The nanobody covers a mostly strand-built face of a flagellar FlbD family protein from Chryseobacterium, along with nearby loops and part of a helix. Hydrophobic side chains lie among glutamates on this surface. All structures and outcomes here are predictions, with no measured affinity behind them.

Target sequence: MIELLEIHGNPIELNINEIRRYRGTDSPKNGTWIEMNSGTEFRVFESFEEVDEKVEEQKRKATLTNK

Starting nanobody: QVQLQESGGGLVQAGESLRLSCAASGGTFSINLMGWFRQAPGKEREFVASIFLSTGGTYAMDFVKGRFTISRDNSKNTLYLQMNSLKPEDTAVYYCAAYVREGQSPGRLTWNYWGQGTQVTVSS

Predicted structure:
């Protein structure tokens, strides 16, 4: 799970295994658009680099748990 | 149970500064995120700024960019909002809020704890 802040200040917690894709966006400025496998979308304050780092960090933790 | 107490509000003239404080107590080691909201009369409460306590990462709405700075006291549970170059449209009740991950379901979460608010009035 990763924690992020949605554009109106709402905290969110996402399962990285359920994230379909994410990309940088200007709305919010220097933020990230996230699409879930379910089709649900989030726009977060975190930059693409910040989201990518959180996702990769969580993948490393999950790999250790699965082995 | 986290308790939040705001202070530092008051009446100031346009262009002046104020520093708001929020003291957190009770179970504070579990706080993930702290932030400031504001509500003007007849308007919905709106997000102002927040800080993740683990990383120190800060986020703020564009309408306060460059004027308001969120910060915290190191190892203490006090959140600050430095408000510079105040405008009459900044007049509102300012609320401190905390997010604690208390077994909430994944997805959209809620700010669990709120202070009573402190009035900021900016006259022209």
């Amino acid at each position: 799970m990763i924690e992020l802040l949605e554009i109106h200040g709402n905290p969110i917690e996402l399962n990285i295994n359920e994230i379909r894709r994410y990309r940088g966006t200007d709305s919010p400025k220097n933020g990230t658009w996230i699409e879930m496998n379910s089709g649900t979308e989030f726009r977060v304050f975190e930059s693409f680099e910040e989201v990518d780092e959180k996702v990769e960090e969580q993948k490393r933790k999950a790999t250790l748990t699965n082995k | 149970q986290v308790q939040l107490q705001e202070s530092g509000g008051g009446l100031v003239q346009a262009g002046e500064s104020l520093r708001l404080s929020c003291a957190a107590s009770g179970g504070t080691f579990s706080i993930n995120l702290m932030g400031w909201f504001r509500q003007a009369p007849g308007k919905e409460r709106e997000f102002v700024a927040s800080i993740f306590l683990s990383t120190g990462g800060t986020y703020a709405m564009d309408f306060v960019k460059g004027r308001f700075t969120i910060s915290r006291d190191n190892s203490k549970n006090t959140l600050y909002l430095q408000m510079n170059s105040l405008k009459p449209e900044d007049t509102a009740v300012y609320y401190c809020a905390a997010y604690v991950r208390e077994g909430q379901s994944p997805g959209r979460l809620t700010w669990n704890y709120w202070g009573q608010g402190t009035q900021v009035t900016v006259s022209s």

Numbering runs sequentially along each chain, not by an antibody scheme. At the start, the binder's CDR3 lies along the target strand from Gly9 to Glu13, while CDR2 and the framework cover the target's Leu5 and Phe45. Each mutant is made from, and compared with, the parent, meaning the best design so far.

The first mutant has glutamate in place of Tyr59, valine in place of Tyr99, alanine in place of Gly107 and valine in place of Leu109. Computed binding goes down, and no reliable pose emerges. In the parent, Tyr59 of CDR2 rests on the target's Leu5, Phe45 and Glu46 and hydrogen-bonds to Glu50. Glutamate there plausibly meets repulsion, though the CDR3 edits may also contribute.

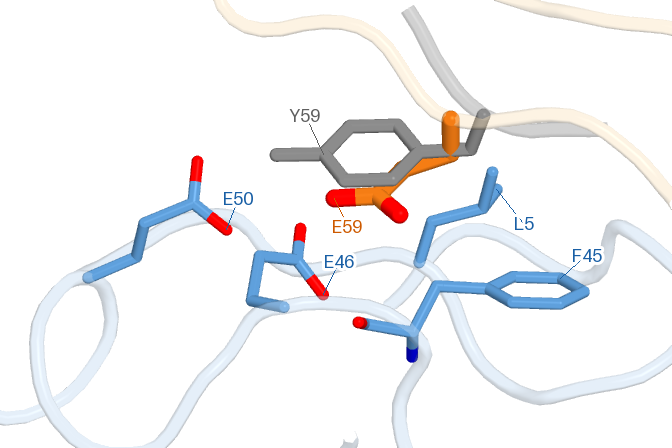
Glutamate in place of Tyr59 near the target's Leu5, Phe45, Glu46 and Glu50, with the old side chain gray, the new one orange and target residues blue. Throughout, dashed lines are the polar contacts of just the one model drawn; only those that persist from model to model count as bonds in the text.

Leucine in place of Phe52, in CDR2, leaves predicted binding about level, and the parent stays. Phenylalanine lies against the target's Leu4 and Leu5, whereas leucine makes no lasting contact. The binder's Tyr59 also loses its hydrogen bond, while its Arg101 gains contact with the target's Glu3. The contacts do not explain why the losses cost so little.

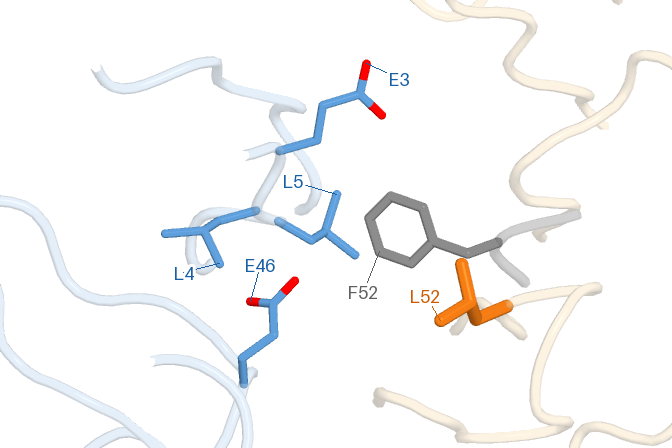
Leucine in place of Phe52, with the target's Glu3, Leu4, Leu5 and Glu46.

With tyrosine in place of Pro106 and alanine in place of Gly107, the mutant comes out behind in the prediction. Its placement is uncertain. In the parent's CDR3, Pro106 touches the target's Met1, and Gly107 forms a backbone hydrogen bond with Glu13. Added bulk at either position might disturb that pairing.

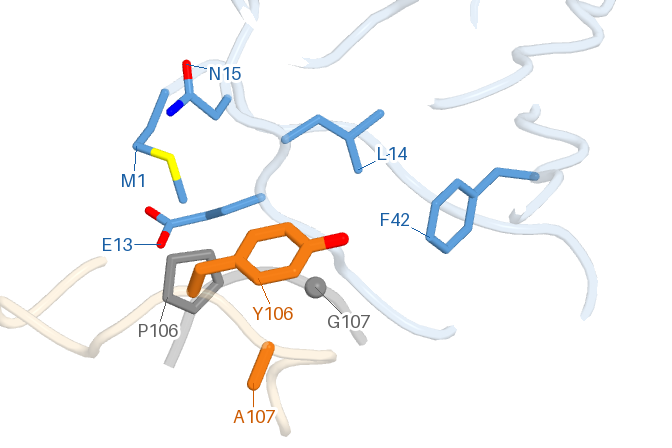
Tyrosine in place of Pro106 and alanine in place of Gly107, near the target's Met1, Glu13 and Phe42.

Alanine in place of Pro106, together with tyrosine in place of Leu109, is predicted to improve binding, and this becomes the parent. Alanine only grazes the target. Tyrosine keeps leucine's backbone hydrogen bond to the target's Pro11 and its contact with Pro11 and Glu13, while the target's Ile12 now meets the binder's Arg108 instead. A flat ring with a polar tip may suit this partly charged strand, but the edits are not separated here.

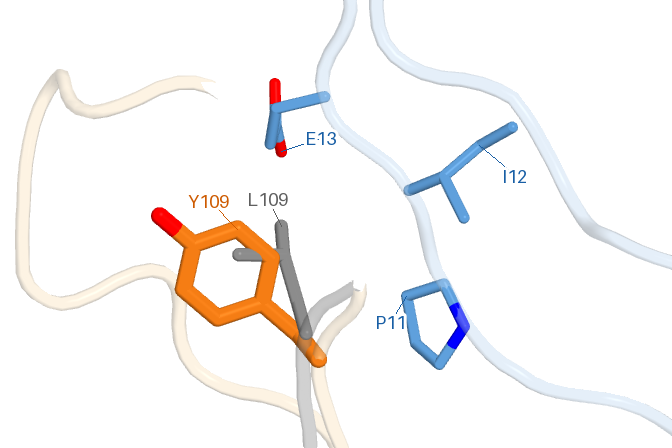
Tyrosine in place of Leu109, over the target's Pro11, Ile12 and Glu13.

Aspartate in place of Arg101 and phenylalanine in place of Tyr109 send computed binding down, leaving no dependable pose. Arg101, in CDR3, forms a salt bridge with the target's Glu13 in the parent, so aspartate probably brings like charges together. The missing hydroxyl at 109 could matter too.

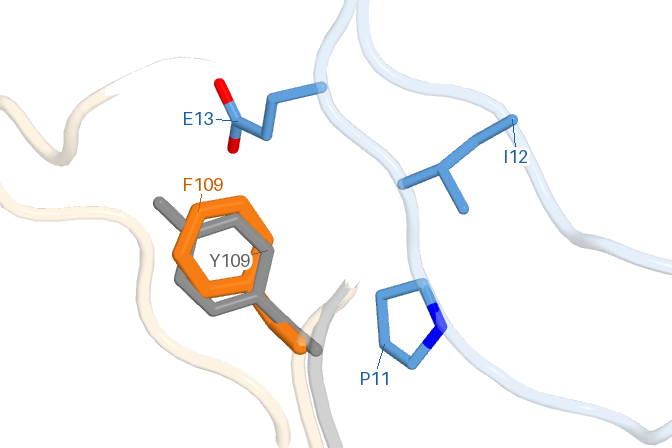
Phenylalanine in place of Tyr109, with the target's Pro11, Ile12 and Glu13.

Tyrosine in place of Trp111, in CDR3, comes out ahead in the prediction and is carried forward. Both residues hydrogen-bond to the backbone of the target's Gly9 and lie against Pro11, but tyrosine also nestles against Gly9. The binder's Leu33 gains contact with the target's Leu5, and its Arg108 regains a hydrogen bond to the target's Glu41 backbone. The smaller ring may let the surfaces settle closer.

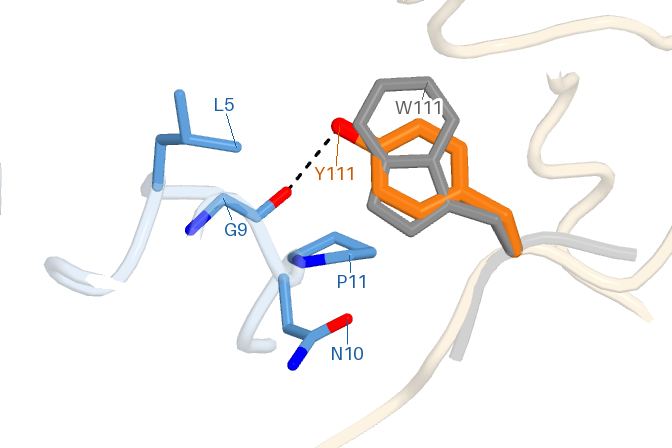
Tyrosine in place of Trp111, beside the target's Gly9, Asn10 and Pro11.

The next mutant carries methionine in place of Phe52, aspartate in place of Tyr59, threonine in place of Ala106 and arginine in place of Tyr111. Computed binding drops sharply, and the model cannot place the binder with confidence. Rings that cover the target's Leu5, Phe45 and Pro11 disappear together, and an acid arrives near Glu50, so the cause may be shared.

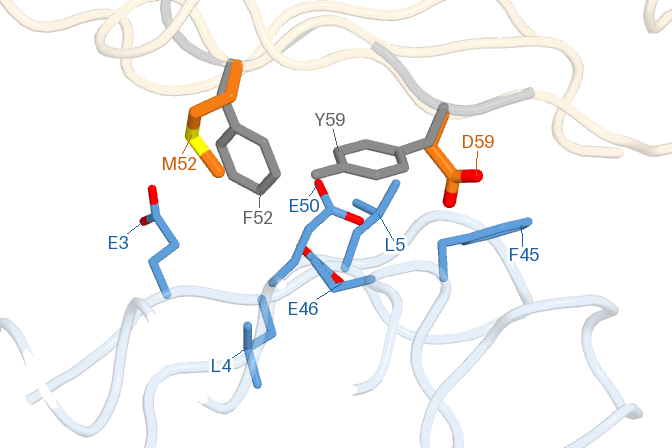
Aspartate in place of Tyr59 and methionine in place of Phe52, laid onto the parent's pose near the target's Leu5, Phe45 and Glu50.

Serine in place of Phe29, lysine in place of Gly57, arginine in place of Ser105 and serine in place of Tyr109 are together predicted to impair binding. Lys57 in CDR2 adds a salt bridge to the target's Glu50, while positions 29 and 105 contribute little contact before or after. Ser109 keeps the backbone bond but no longer covers the target's Pro11 and Glu13, a loss that may outweigh the new charge pair.

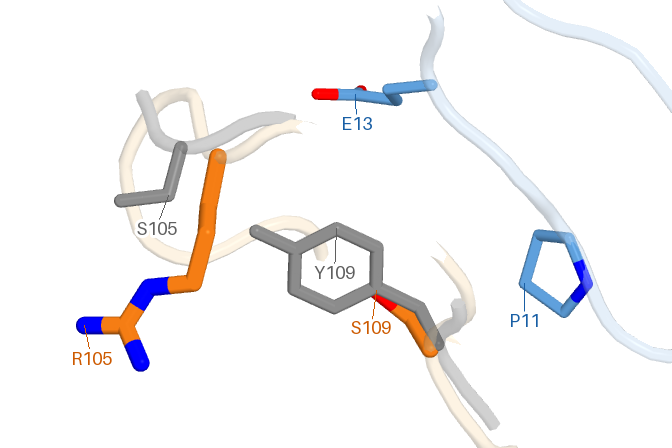
Serine in place of Tyr109 and arginine in place of Ser105, with the target's Pro11 and Glu13.

A mutant with lysine in place of Tyr59 and leucine in place of Tyr109 comes out far behind in the prediction. Lysine forms a salt bridge with the target's Glu50, and leucine restores its earlier contacts along the strand. However, the binder's Leu33 leaves the target's Leu5, and its Phe52 leaves Glu3 and Leu4, suggesting a looser fit beyond the edited sites.

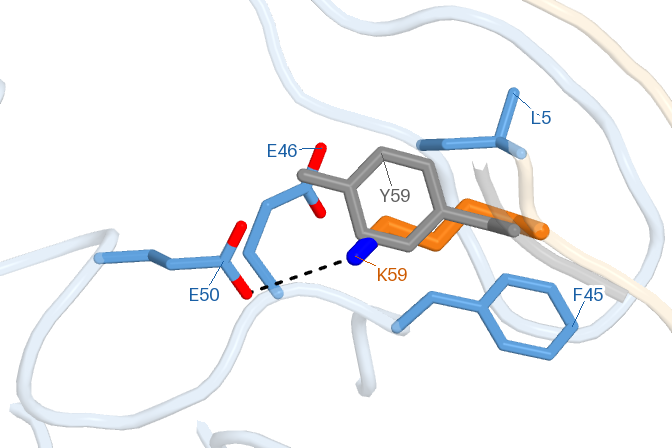
Lysine in place of Tyr59, among the target's Leu5, Phe45, Glu46 and Glu50.

Serine in place of Phe29, on its own, leaves computed binding essentially unchanged and is not kept. Neither side chain at this CDR1 position makes persistent contact with the target.

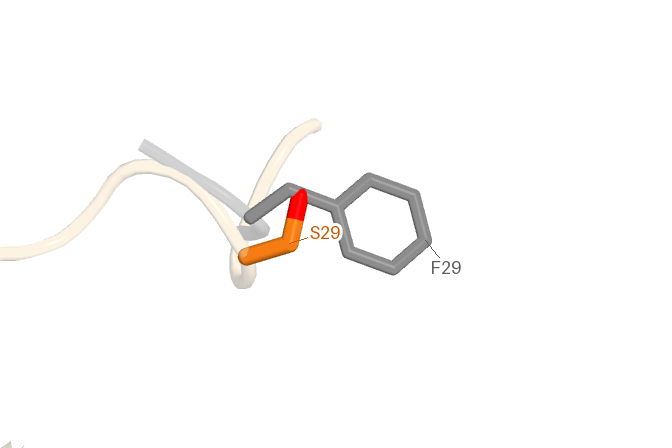
Serine in place of Phe29, with no target residue close enough to draw.

Leucine in place of Gly107 with phenylalanine in place of Tyr109 is predicted to impair binding severely. Both backbone bonds survive, and leucine even reaches the target's Phe42. Yet the binder's Leu33 and Phe47 lose the target's Leu5, and its Phe52 loses Leu4. A side chain at 107 may wedge the binder out of position, though the edit at 109 remains a possible cause.

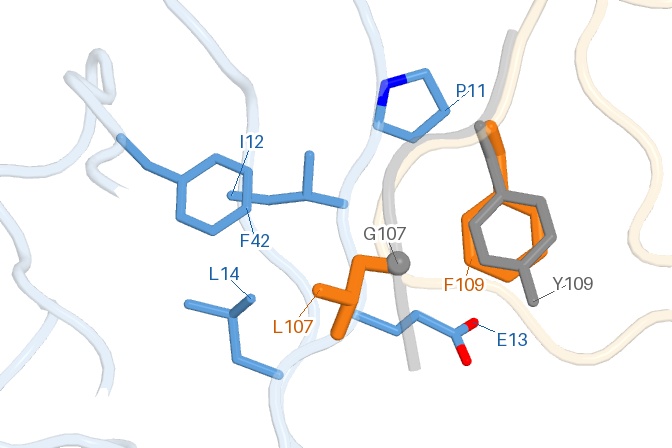
Leucine in place of Gly107 and phenylalanine in place of Tyr109, near the target's Pro11, Glu13 and Phe42.

With isoleucine in place of Phe52, lysine in place of Arg101, glutamate in place of Ser105 and glutamate in place of Tyr111, computed binding falls steeply. No trustworthy pose remains. The new acids face an already acidic target, and the ring that covers its Gly9 and Pro11 is gone. Either could be responsible.

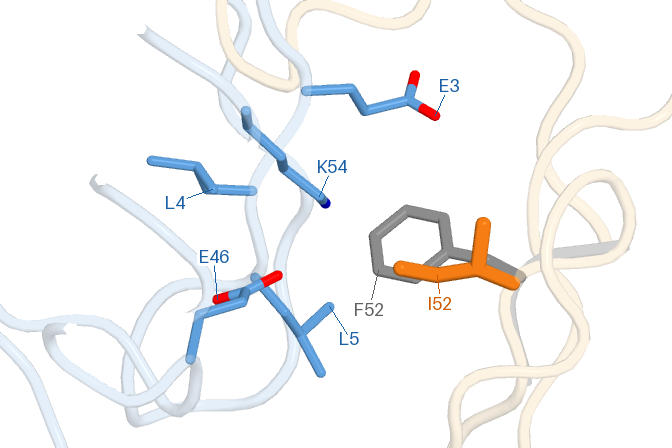
Isoleucine in place of Phe52, laid onto the parent's pose near the target's Glu3, Leu4, Leu5 and Glu46.

Isoleucine in place of Arg101 comes out behind in the prediction. The salt bridge to the target's Glu13 gives way to a glancing contact with Glu3 and Glu13, and the binder's Arg108 loses its bond to the target's Glu41 backbone. A purely nonpolar side chain seems a poor neighbor for these carboxylates.

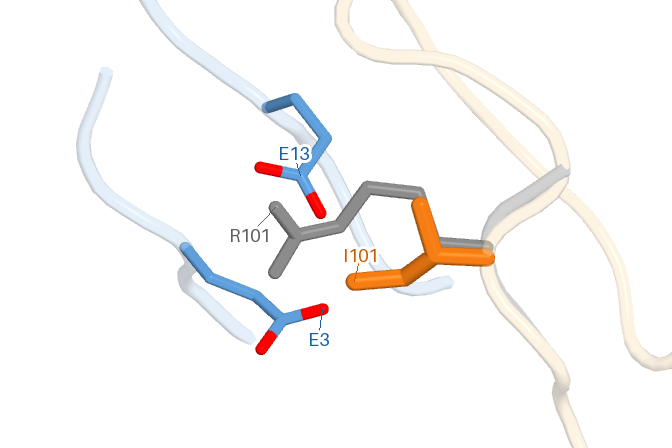
Isoleucine in place of Arg101, with the target's Glu3 and Glu13.

Another mutant combines methionine in place of Leu33, asparagine in place of Tyr59, asparagine in place of Tyr99 and arginine in place of Tyr109. Computed binding goes far down, with no settled pose. In the parent these residues cover the target's Leu5, Pro11 and Phe45, and Tyr99 hydrogen-bonds to Glu13. The polar replacements probably strip away too much hydrophobic surface.

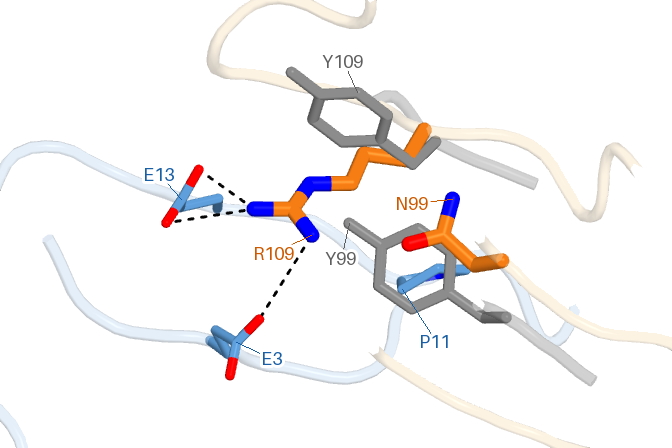
Arginine in place of Tyr109 and asparagine in place of Tyr99, near the target's Glu3, Pro11 and Glu13.

Lysine in place of Tyr59, now alone, is predicted to impair binding. It still lies along the target's Leu5, Phe45 and Glu46 and pairs with Glu50, but the binder's Leu33 and Phe52 lose the target's Leu5 and Leu4, respectively. A salt bridge apparently cannot replace the tyrosine's fit. The drop is smaller than when Leu109 accompanies this edit, which argues for tyrosine at 109.

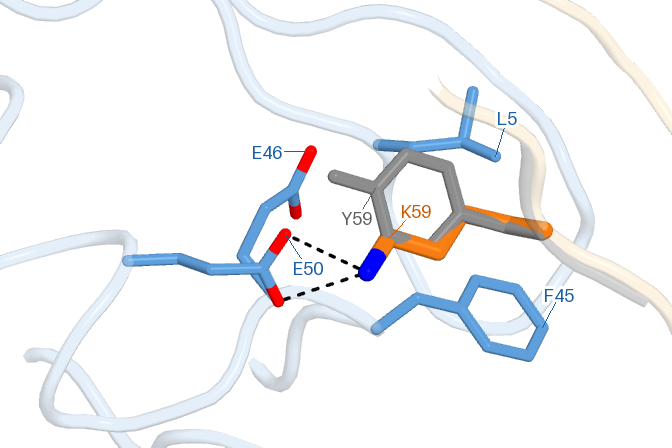
Lysine in place of Tyr59, with the target's Leu5, Phe45, Glu46 and Glu50.

Alanine in place of Tyr59, asparagine in place of Arg108, glycine in place of Thr110 and leucine in place of Tyr111 put the mutant far behind in the prediction. Its docking is unresolved. The parent's Arg108 lies against the target's Glu6, Ile12 and Phe42 and forms a salt bridge with Glu6, while Thr110 hydrogen-bonds to the target's Asn10. These side chains go along with both tyrosines, so no single loss can be blamed.

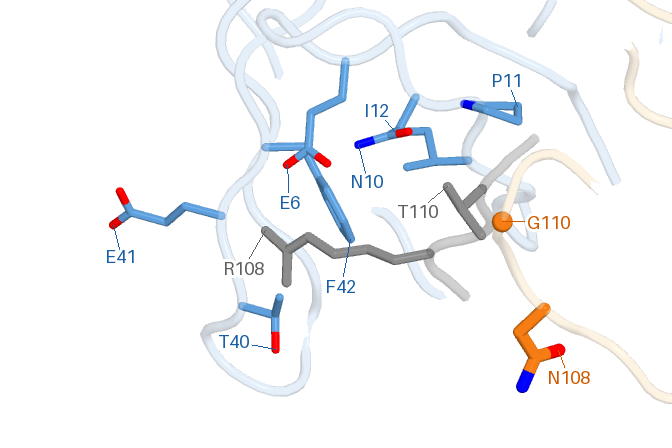
Asparagine in place of Arg108 and glycine in place of Thr110, laid onto the parent's pose near the target's Glu6, Asn10 and Phe42.

Serine in place of Arg101 makes little difference to computed binding, so the parent stands. A hydrogen bond to the target's Glu13 replaces the salt bridge. Set beside the isoleucine result, this suggests that a polar group matters more here than a positive charge.

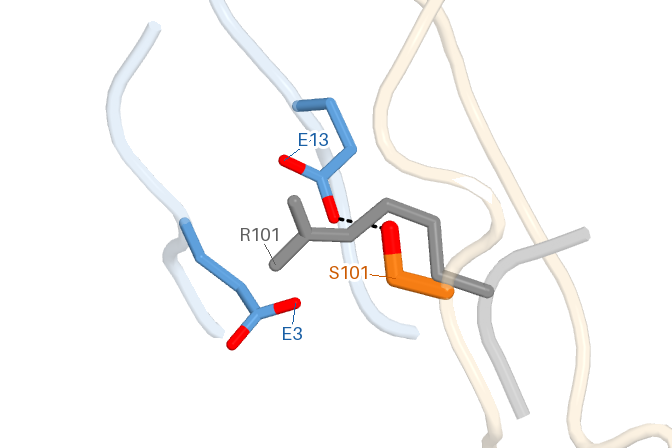
Serine in place of Arg101, with the target's Glu3 and Glu13.

With serine in place of Phe29, tryptophan in place of Phe52, tyrosine in place of Arg101 and proline in place of Ser105, computed binding goes up, and all four edits pass into the parent. Trp52 keeps the target's Glu3, Leu4 and Leu5, extends to Pro11 and hydrogen-bonds to Glu46. Tyr101 rests on the target's Met1 and Glu13 without a salt bridge, Pro105 only brushes the surface, and Ser29 stays clear. Meanwhile, the binder's Tyr109 no longer leans on the target's Pro11. The new rings are plausible sources of the gain, but neither is tested alone.

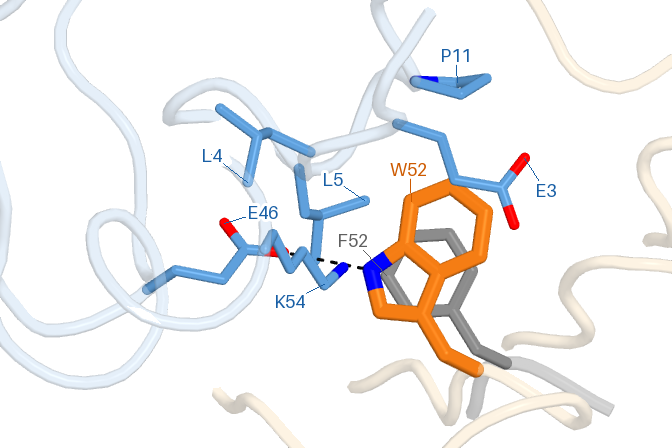
Tryptophan in place of Phe52, with the target's Glu3, Leu4, Leu5, Pro11 and Glu46.

Tryptophan in place of Tyr59 and glutamine in place of Arg108 are predicted to impair binding greatly, and no convincing pose is found. Tryptophan lacks the hydroxyl that can reach the target's Glu50 and may be too bulky, while glutamine cannot form a salt bridge with the target's Glu6.

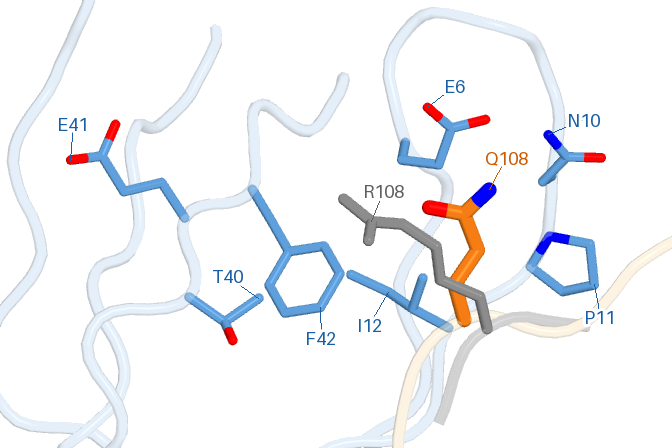
Glutamine in place of Arg108, near the target's Glu6, Ile12, Glu41 and Phe42.

The best design carries Ser29, Trp52, Tyr101, Pro105, Ala106, Tyr109 and Tyr111. It comes out far ahead of the start in the prediction, although confidence in its interface is only moderate.

Final nanobody: QVQLQESGGGLVQAGESLRLSCAASGGTSSINLMGWFRQAPGKEREFVASIWLSTGGTYAMDFVKGRFTISRDNSKNTLYLQMNSLKPEDTAVYYCAAYVYEGQPAGRYTYNYWGQGTQVTVSS

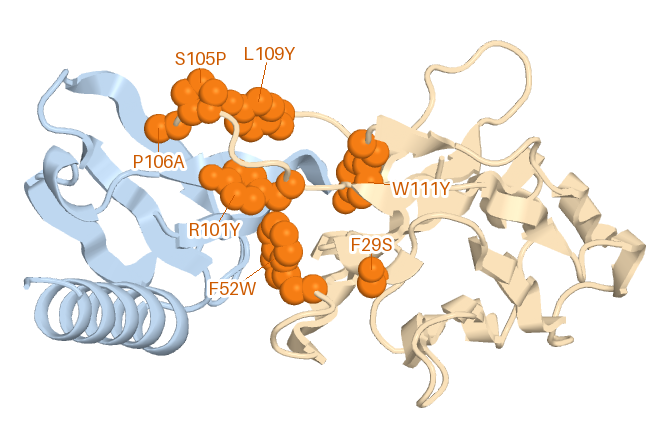
The final complex, with the target pale blue, the binder pale orange and side chains that differ from the start as orange spheres.

Against this target, the predictions favor a CDR3 paired with the target strand through the backbones of binder positions 107 and 109, supported by aromatic side chains with polar groups. Tyrosine is preferred at 59, across the target's Leu5 and Phe45 to Glu50, and at 111, against the target's Gly9 and Pro11. Tyrosine at 109 and tryptophan at 52 have less direct support. Position 101 accepts arginine, serine or, alongside other edits, tyrosine, while position 29 seems indifferent. Gly107, Arg108 and Tyr99 are best retained, though they are changed only in combinations. The predictions discourage acids near the target's glutamates, a purely nonpolar residue at 101, and giving up a well-seated ring to gain a salt bridge.